# Reshaping an antibody interface with a DUF4375 protein

The target is a DUF4375 domain-containing protein from Pseudomonadota: MMLDLETWLIDTGAVVLQKLNDEGADSLSPAESGVYWMWWIDYAVRNSGSFGPLQDVGSTAISDLIAFSERTGLTRLAAWLDSAADESTFCKSYLEHFDEACSELRDVYCADVR

The starting binder is an antibody Fv: VH: QVQLQESGPGLVKPSETLSLTCTVSGGSVSDKGLSWGWIRQPPGKGLEWIGSIIFLIITNYNPSLKSRVTISVDTSKNQFSLKMNSMTAADTAVYYCARDVLPLLRKREVGQGIAFAYWGQGTLVTVSS VL: QSALTQPPSVSGAPGQRVAISCTGSSALIGDLTAVHWYQQLPRTAPKLLIYGNDKRPSGVPDRFSGSQSGTSASLVITGLQPEDEADYFCQSTDRDTLDVVFGTGTKVTVL

The predicted pose of the binder on its target:
């Protein structure tokens, strides 16, 4: 079944977070790590309209996902995340850019799982 | 429709541990898009959030209670639970379990947080010798 | 630390308008935040009355309305009825911590 990207990220991220809890961080593939970071960014922004909740993950989720996106050629995701330096503007426009950027992450994840 | 029901002891001795269970019917505690919470209300006073478990994994606790609170889920029984250590008379309250409504709202707006649409009846817990 | 402050009580005659304020820090009420409101009738569980600042769940009459401006939110009841006599609580989520914070509560008395 094809899900919208928000639902895909929630469902896929839950699987990845469970895997991390059960098997440890070393068990995650690079694409699974990308989903993990995006899940936390999505959780923080959608629930709080801010990056404040990312403090629980050591405040590195955005920089780690940028680095992953650059290494894997996810051009829209990387460019979008660079704009997160302006937190307020990023959060206000989050929903407008999410689908384009997150679709790149889903494509990499689905290719990895195959 | 979703229904929530608290169960557990009505009386707890000082310094002992409270254990409460919320049984969910008409829905699943395993729904990955939902948050489940515990809220209490001392008699004649206001509402105090104790904590929530979000997407089965993430727990957020009221900072004033965090050191003595644990919330957990038992998916096989369709339940989530509250454990609170070191009870005192100040902890006497009606305890509610609740579920959020925000999965649909998150698609339209950021920053909505948790809103509790479904509540149990509440159970009075008295802390007394 | 964070608090949402409400007046302890408000009153009005049947048919009148009452308003309940809810004020807090910018982390609780401000840009990209949401205030939710609950009605608690005597000896019952709270009931979600308004969510997302101004949205009504199904079954809530349109005489209840909510708004948010600056660091303040407001619940307005028009056409006040005897069954509206209850406690009312605002609630939001701290933007920085995701702590859930309830307001101090307001008793509405119908005269």
């Amino acid at each position: 079944m094809m899900l919208d990207l928000e639902t895909w990220l929630i469902d896929t991220g839950a699987v990845v977070l469970q895997k991390l809890n059960d098997e440890g961080a070393d068990s995650l593939s690079p694409a699974e790590s990308g989903v993990y970071w995006m899940w936390w960014i999505d959780y923080a922004v959608r629930n709080s309209g801010s990056f404040g909740p990312l403090q629980d993950v050591g405040s590195t989720a955005i920089s780690d996902l940028i680095a992953f996106s650059e290494r894997t050629g996810l051009t829209r995701l990387a460019a979008w995340l660079d704009s997160a330096a302006d937190e307020s503007t990023f959060c206000k426009s989050y929903l407008e850019h999410f689908d384009e950027a997150c679709s790149e992450l889903r494509d990499v994840y689905c290719a990895d799982v195959r | 429709q979703v229904q929530l029901q608290e169960s557990g002891p009505g009386l707890v001795k000082p310094s002992e541990t409270l254990s409460l269970t919320c049984t969910v019917s008409g829905g699943s505690v395993s729904d990955k898009g939902l948050s489940w919470g515990w809220i209490r209300q001392p008699p004649g006073k206001g509402l105090e959030w104790i904590g929530s478990i979000i997407f089965l994994i993430i727990t957020n606790y009221n900072p004033s209670l965090k050191s003595r609170v644990t919330i957990s889920v038992d998916t096989s029984k369709n339940q989530f639970s509250l454990k609170m250590n070191s009870m005192t008379a100040a902890d006497t309250a009606v305890y509610y379990c609740a579920r959020d409504v925000l999965p649909l709202l998150r698609k339209r707006e950021v920053g909505q947080g948790i809103a509790f649409a479904y509540w149990g009846q509440g159970t009075l817990v008295t802390v007394s010798s | 630390q964070s608090a949402l402050t409400q007046p302890p009580s408000v009153s009005g005659a049947p048919g009148q308008r009452v308003a309940i304020s809810c004020t807090g820090s910018s982390a609780l009420i401000g840009d990209l935040t949401a205030v939710h409101w609950y009605q608690q009738l005597p000896r019952t569980a709270p009931k979600l009355l308004i969510y997302g600042n101004d949205k009504r769940p199904s079954g809530v009459p349109d005489r209840f309305s909510g708004s948010q401006s600056g660091t303040s939110a407001s619940l307005v009841i028009t056409g006040l009825q005897p069954e509206d006599e209850a406690d009312y609580f605002c609630q939001s989520t701290d933007r920085d911590t995701l702590d859930v914070v309830f307001g101090t509560g307001t008793k509405v008395t119908v005269l």

Numbering is sequential along each chain. Binder residues carry a VH or VL label, and unlabelled residues belong to the target.

The site is mostly helical. At its centre, Val45, Arg46, Asn47 and Ser48 lead into a loop at Gly49 and Ser50. Around this stretch lie the aromatic Trp39, Trp40 and Tyr43, a helical face running from Glu6 to Asn21, and another bearing Cys91, Lys92, Tyr94 and Leu95.

Each variant is compared with its parent, the best design so far. All structures and outcomes here are computed predictions, unverified by measurement.

## 1. VH p.Arg106Ser + VL p.Leu98Lys

VH Arg106, in CDR-H3, forms a salt bridge with Glu6 and a backbone hydrogen bond to Arg46. VL Leu98, in CDR-L3, rests against Tyr43, Asn47, Ser48 and Pro53. Relative to the parent, these replacements make the Fv a far poorer predicted binder.

The serine has no lasting contact. The lysine pairs with Asp56 but keeps only Pro53 of the leucine's partners, so the new salt bridge probably cannot repay the combined losses.

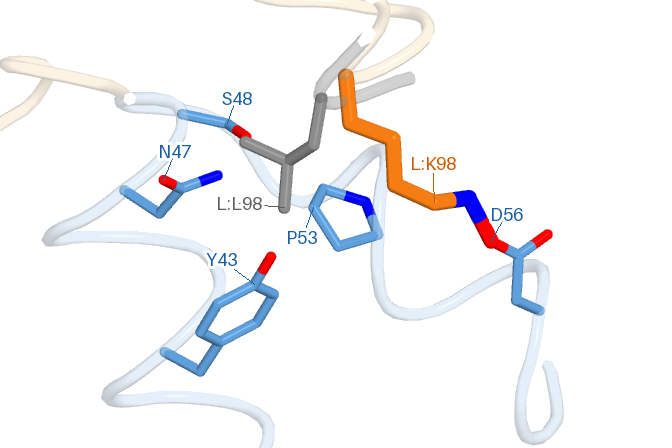
VL p.Leu98Lys beside Tyr43, Pro53 and Asp56, with the old side chain gray, the new one orange and target residues blue. Dashes in these pictures mark polar contacts in a single prediction; only those that persist from model to model count as bonds in the text.

## 2. VH p.Phe55Asn + VL p.Arg95Lys

VH Phe55, in CDR-H2, leans on Trp39, while VL Arg95, in CDR-L3, hydrogen-bonds with Ser48, Gly49 and Ser50. When binding is modelled, the result is a gain, and this variant becomes the parent.

The asparagine only grazes Ala14 and Trp39, but nearby VH Ile57 now reaches Gln18. The lysine keeps the backbone hydrogen bonds to Ser48 and Ser50 and lies against both. The loops may settle more comfortably, though neither replacement can be credited alone.

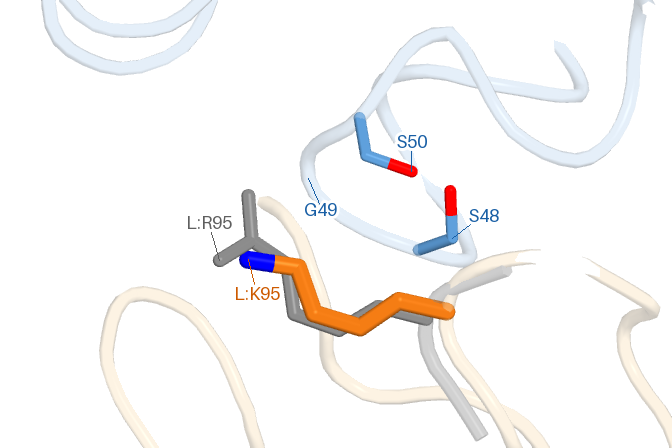
VL p.Arg95Lys beside Ser48, Gly49 and Ser50.

## 3. VH p.Asn55Lys + VH p.Gly113Gln

VH Asn55 brushes Ala14 and Trp39, and VH Gly113, in CDR-H3, bonds backbone to backbone with Asn47. The binder bearing these replacements is predicted to underperform the parent by a wide margin.

The lysine contacts Trp39 and forms a salt bridge with Asp42, but the glutamine loses the Asn47 bond. A side chain here may keep the two backbones apart.

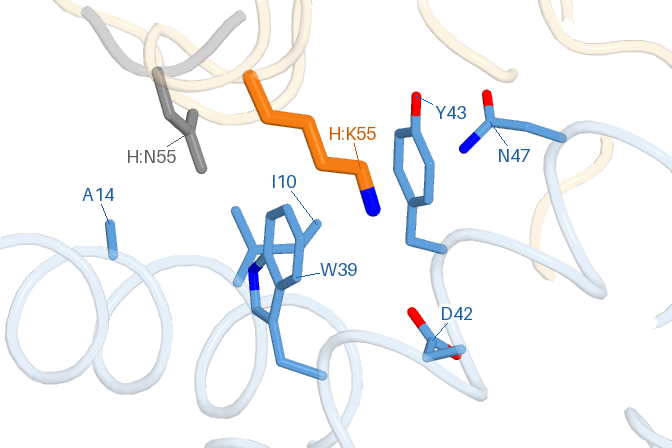
VH p.Asn55Lys with Ala14, Trp39 and Asp42.

## 4. VL p.Leu32Arg + VL p.Lys95Arg

VL Leu32, in CDR-L1, covers Gly49, Cys91 and Lys92, while VL Lys95 holds Ser48 and Ser50. The predicted interaction with the target suffers.

VL Arg32 gains a salt bridge with Glu87 and a hydrogen bond to Gly49 but leaves Cys91. VL Arg95 keeps its backbone bonds without nestling against Ser48. Close packing may matter more here than added polar contacts.

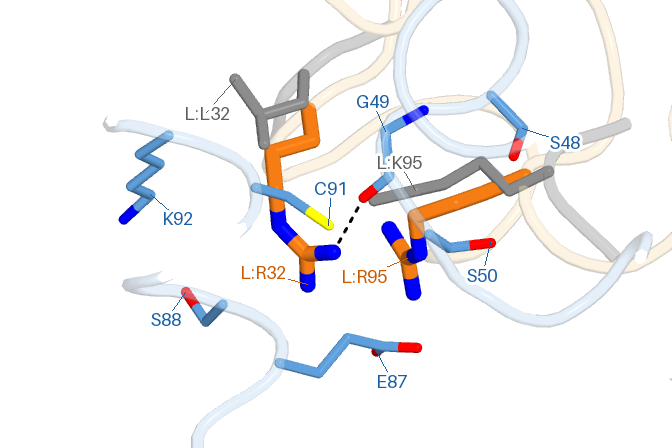
VL p.Leu32Arg + VL p.Lys95Arg among Ser48, Gly49, Ser50, Glu87, Cys91 and Lys92.

## 5. VH p.Gly33Asp + VH p.Val110Phe

VH Gly33, in CDR-H1, just reaches Ile10. VH Val110, in CDR-H3, sits among Val45, Arg46, Gly49, Tyr94 and Leu95. These replacements make the Fv a much poorer predicted binder than the parent.

No reliable arrangement of the complex emerges. Phenylalanine may overfill the valine's niche, or aspartate may be unwelcome beside nonpolar Ile10.

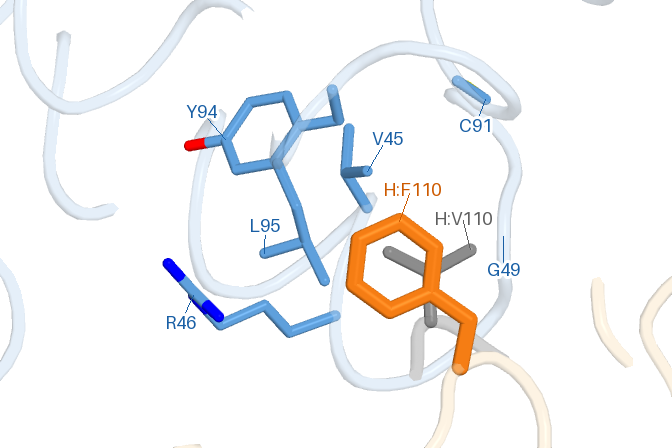
VH p.Val110Phe with Val45, Tyr94 and Leu95.

## 6. VH p.Ile58Thr + VH p.Gly113Leu

VH Ile58, in CDR-H2, touches Leu17 and Trp40, and VH Gly113 bonds to the Asn47 backbone. Computed binding shows a large loss relative to the parent.

The binder's placement is too uncertain to read contacts from. Threonine offers less hydrophobic surface, and leucine could obstruct the backbone's approach, so either may contribute.

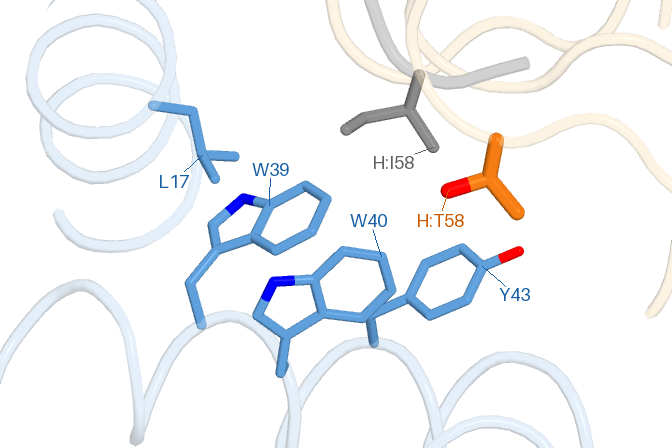
VH p.Ile58Thr near Leu17, Trp39, Trp40 and Tyr43.

## 7. VH p.Arg108Glu + VH p.Gly111Glu

Within CDR-H3, VH Arg108 skims Leu95 and VH Gly111 shares a backbone hydrogen bond with Arg46. The binder bearing both glutamates is expected to fall far short of the parent.

The complex cannot be modelled with confidence. Losing glycine's flexibility may distort the loop, and the sharp shift toward negative charge could add to the cost.

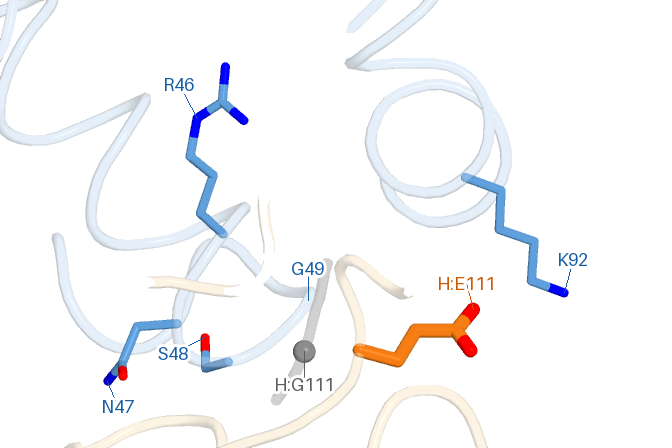
VH p.Gly111Glu near Arg46, Asn47 and Lys92.

## 8. VH p.Leu56Ser + VH p.Val101Gly

Neither VH Leu56, in CDR-H2, nor VH Val101, in CDR-H3, touches the target consistently. The modelled interaction benefits, and both replacements are carried forward.

The new residues make no lasting contact either, so the effect looks indirect. Backbone hydrogen bonds appear from VH Gly111 to Val45 and from VH Gln112 to Arg46, and VH Asn60 bonds to Tyr43, although VH Val110 leaves Gly49. Smaller side chains may let the loops seat better.

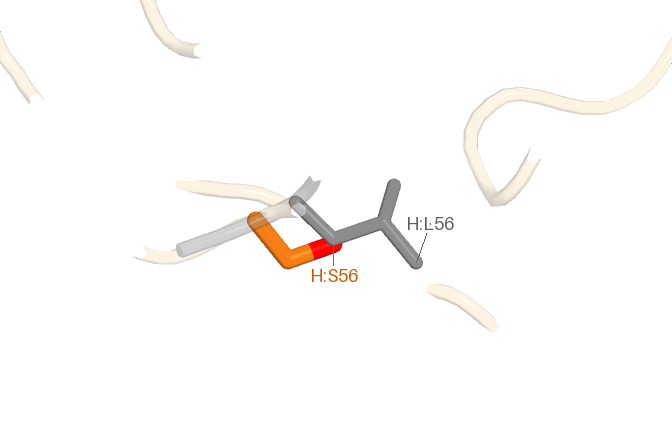
VH p.Leu56Ser, with no target residue close enough to draw.

## 9. VH p.Gly111Arg + VL p.Asp94Ile

VH Gly111 now bonds to the backbones of Val45 and Arg46, while VL Asp94, in CDR-L3, lightly touches Ser48. This pair makes the Fv a far weaker predicted binder than the parent.

The arginine's backbone bonds shift to Arg46 and Asn47, VH Val110 loses Tyr94, and the isoleucine finds no stable partner. The bulky arginine may push CDR-H3 out of register.

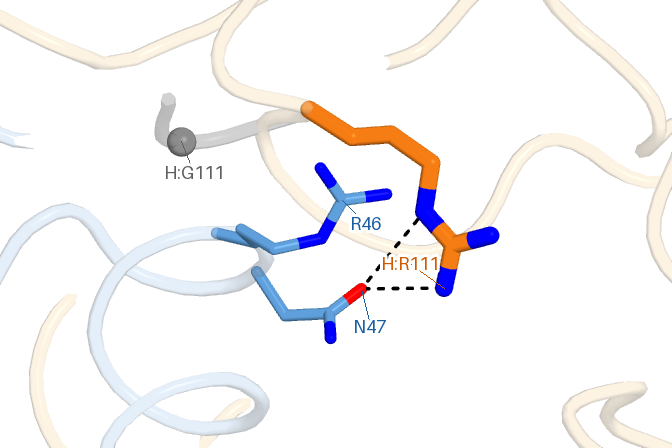
VH p.Gly111Arg beside Arg46 and Asn47, with the parent laid onto the variant's pose.

## 10. VH p.Val110Glu + VL p.Lys95Leu

VH Val110 fits against Val45, Tyr94 and Leu95, and the VL Lys95 backbone bonds to Ser48 and Ser50. For predicted binding, the result is a heavy loss against the parent.

No trustworthy structure results. Burying a carboxylate in a hydrophobic patch is a plausible cause, though the leucine's share is unknown.

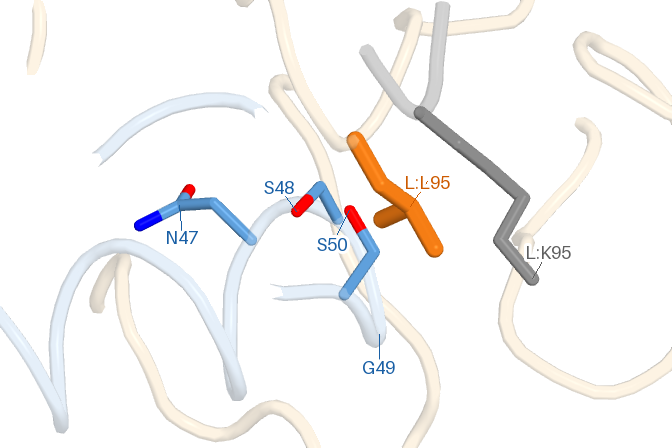
VL p.Lys95Leu near Ser48 and Ser50, with the variant laid onto the parent's pose.

## 11. VH p.Arg106Glu + VH p.Gln112Leu

In this parent, VH Arg106 hardly reaches Glu6, and VH Gln112 bonds to the Arg46 backbone. The binder bearing these replacements is predicted to perform much like the parent, which is retained.

The glutamate makes no regular contact, and the leucine only brushes Arg46 and Asn47. VH Val110 regains Gly49, but hydrogen bonds to Tyr43, Val45 and Arg46 are lost. The contacts do not readily explain this tolerance.

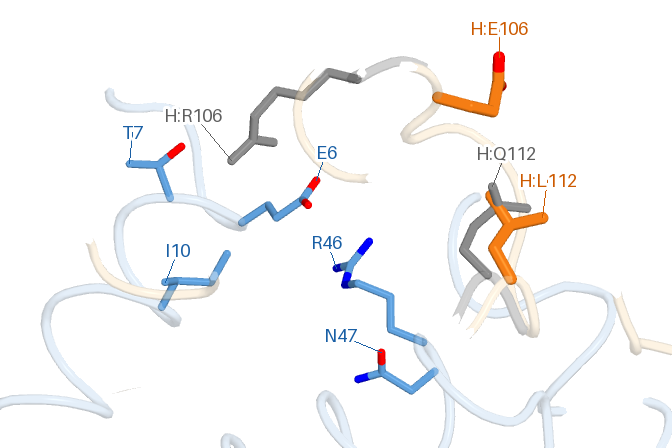
VH p.Arg106Glu + VH p.Gln112Leu with Glu6, Arg46 and Asn47.

## 12. VH p.Lys32Pro + VH p.Pro103Thr

VH Lys32, in CDR-H1, lies against Asp11 and Ala14, while VH Pro103, in CDR-H3, has no persistent contact. The computed interaction benefits, making this variant the parent.

VH Pro32 keeps both partners and adds Ile10, which the threonine also grazes. Proline's compact nonpolar ring may suit this helical face, though a freer CDR-H3 backbone could also help.

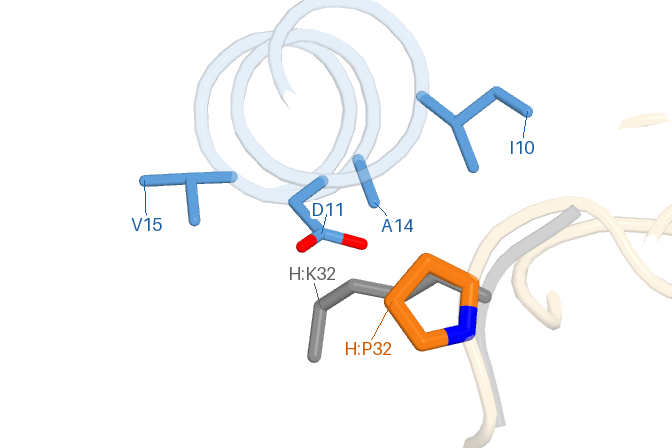
VH p.Lys32Pro beside Ile10, Asp11 and Ala14.

## 13. VH p.Gly113Lys + VL p.Leu98Ile

VH Gly113 bonds to the Asn47 backbone, and VL Leu98 contacts Tyr43, Asn47 and Pro53. Relative to the parent, the pair yields a much poorer predicted binder.

The lysine rests on Asn47 and Ser48 without the backbone bond, the isoleucine loses Asn47, and the salt bridge from VH Arg108 to Glu6 disappears. A disturbed fit around Asn47 is a likely cause.

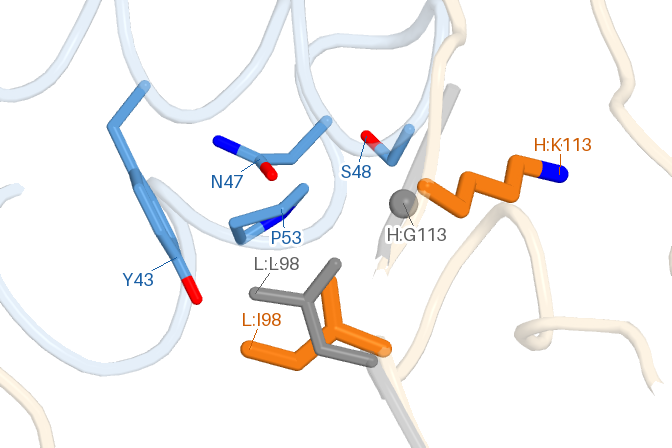
VH p.Gly113Lys + VL p.Leu98Ile among Tyr43, Asn47, Ser48 and Pro53.

## 14. VH p.Pro32Met + VL p.Leu32Ser

VH Pro32 meets Ile10, Asp11 and Ala14, while VL Leu32 meets Gly49, Cys91 and Lys92. Modelled binding shows a large loss relative to the parent.

The Fv finds no dependable position. Methionine lacks proline's rigidity and serine lacks leucine's hydrophobic bulk, so both flanks may loosen.

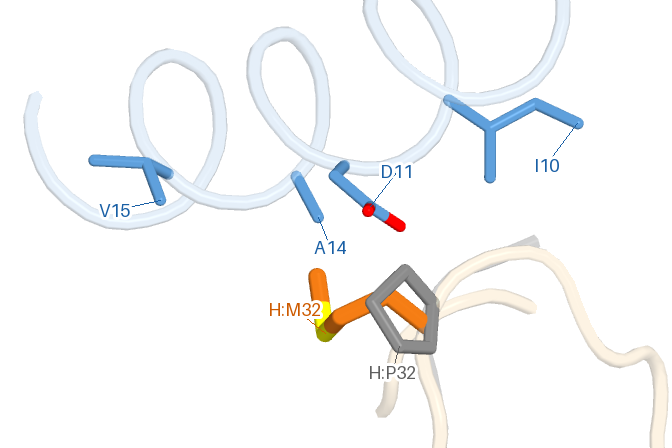
VH p.Pro32Met near Ile10, Asp11 and Ala14, with the variant laid onto the parent's pose.

## What this target wants

The best design is variant 12, predicted to bind far better than the start, with a confidently modelled interface. It carries VH p.Lys32Pro + VH p.Phe55Asn + VH p.Leu56Ser + VH p.Val101Gly + VH p.Pro103Thr + VL p.Arg95Lys.

Its sequence is: VH: QVQLQESGPGLVKPSETLSLTCTVSGGSVSDPGLSWGWIRQPPGKGLEWIGSIINSIITNYNPSLKSRVTISVDTSKNQFSLKMNSMTAADTAVYYCARDGLTLLRKREVGQGIAFAYWGQGTLVTVSS VL: QSALTQPPSVSGAPGQRVAISCTGSSALIGDLTAVHWYQQLPRTAPKLLIYGNDKRPSGVPDRFSGSQSGTSASLVITGLQPEDEADYFCQSTDKDTLDVVFGTGTKVTVL

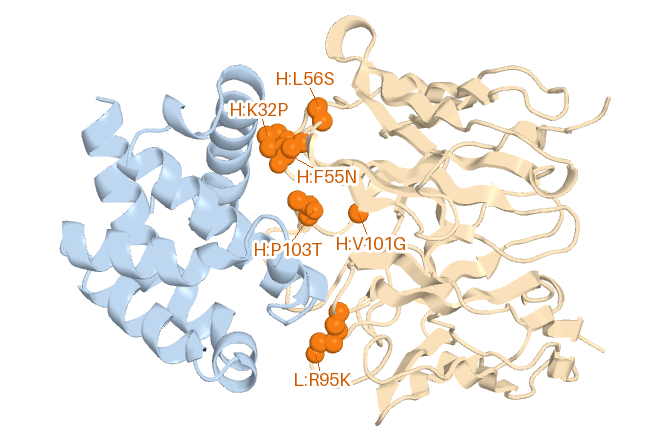
The final complex, with the target pale blue, the binder pale orange and side chains that differ from the start as orange spheres.

Because replacements come in pairs, preferences at single positions are inferences. Centrally, the predictions favor backbone pairing of VH Gly111, VH Gln112 and VH Gly113 with Val45 to Asn47, keeping both glycines. VH Arg108 adds a salt bridge to Glu6, VL Asp31 pairs with Lys92, VH Asn60 bonds to Tyr43, and VL Lys95 holds Ser48 and Ser50.

Around that centre, they favor modest nonpolar side chains: VH Val110 against Val45, Tyr94 and Leu95, VL Leu98 against Tyr43 and Pro53, VL Leu32 against Cys91, VH Ile58 against Trp40, and VH Pro32 against Ile10. Small residues at VH 56 and VH 101 appear to help indirectly.

The predictions argue against adding side chains at VH 111 or VH 113, putting bulk or charge at VH 110, and trading snug packing for a new salt bridge.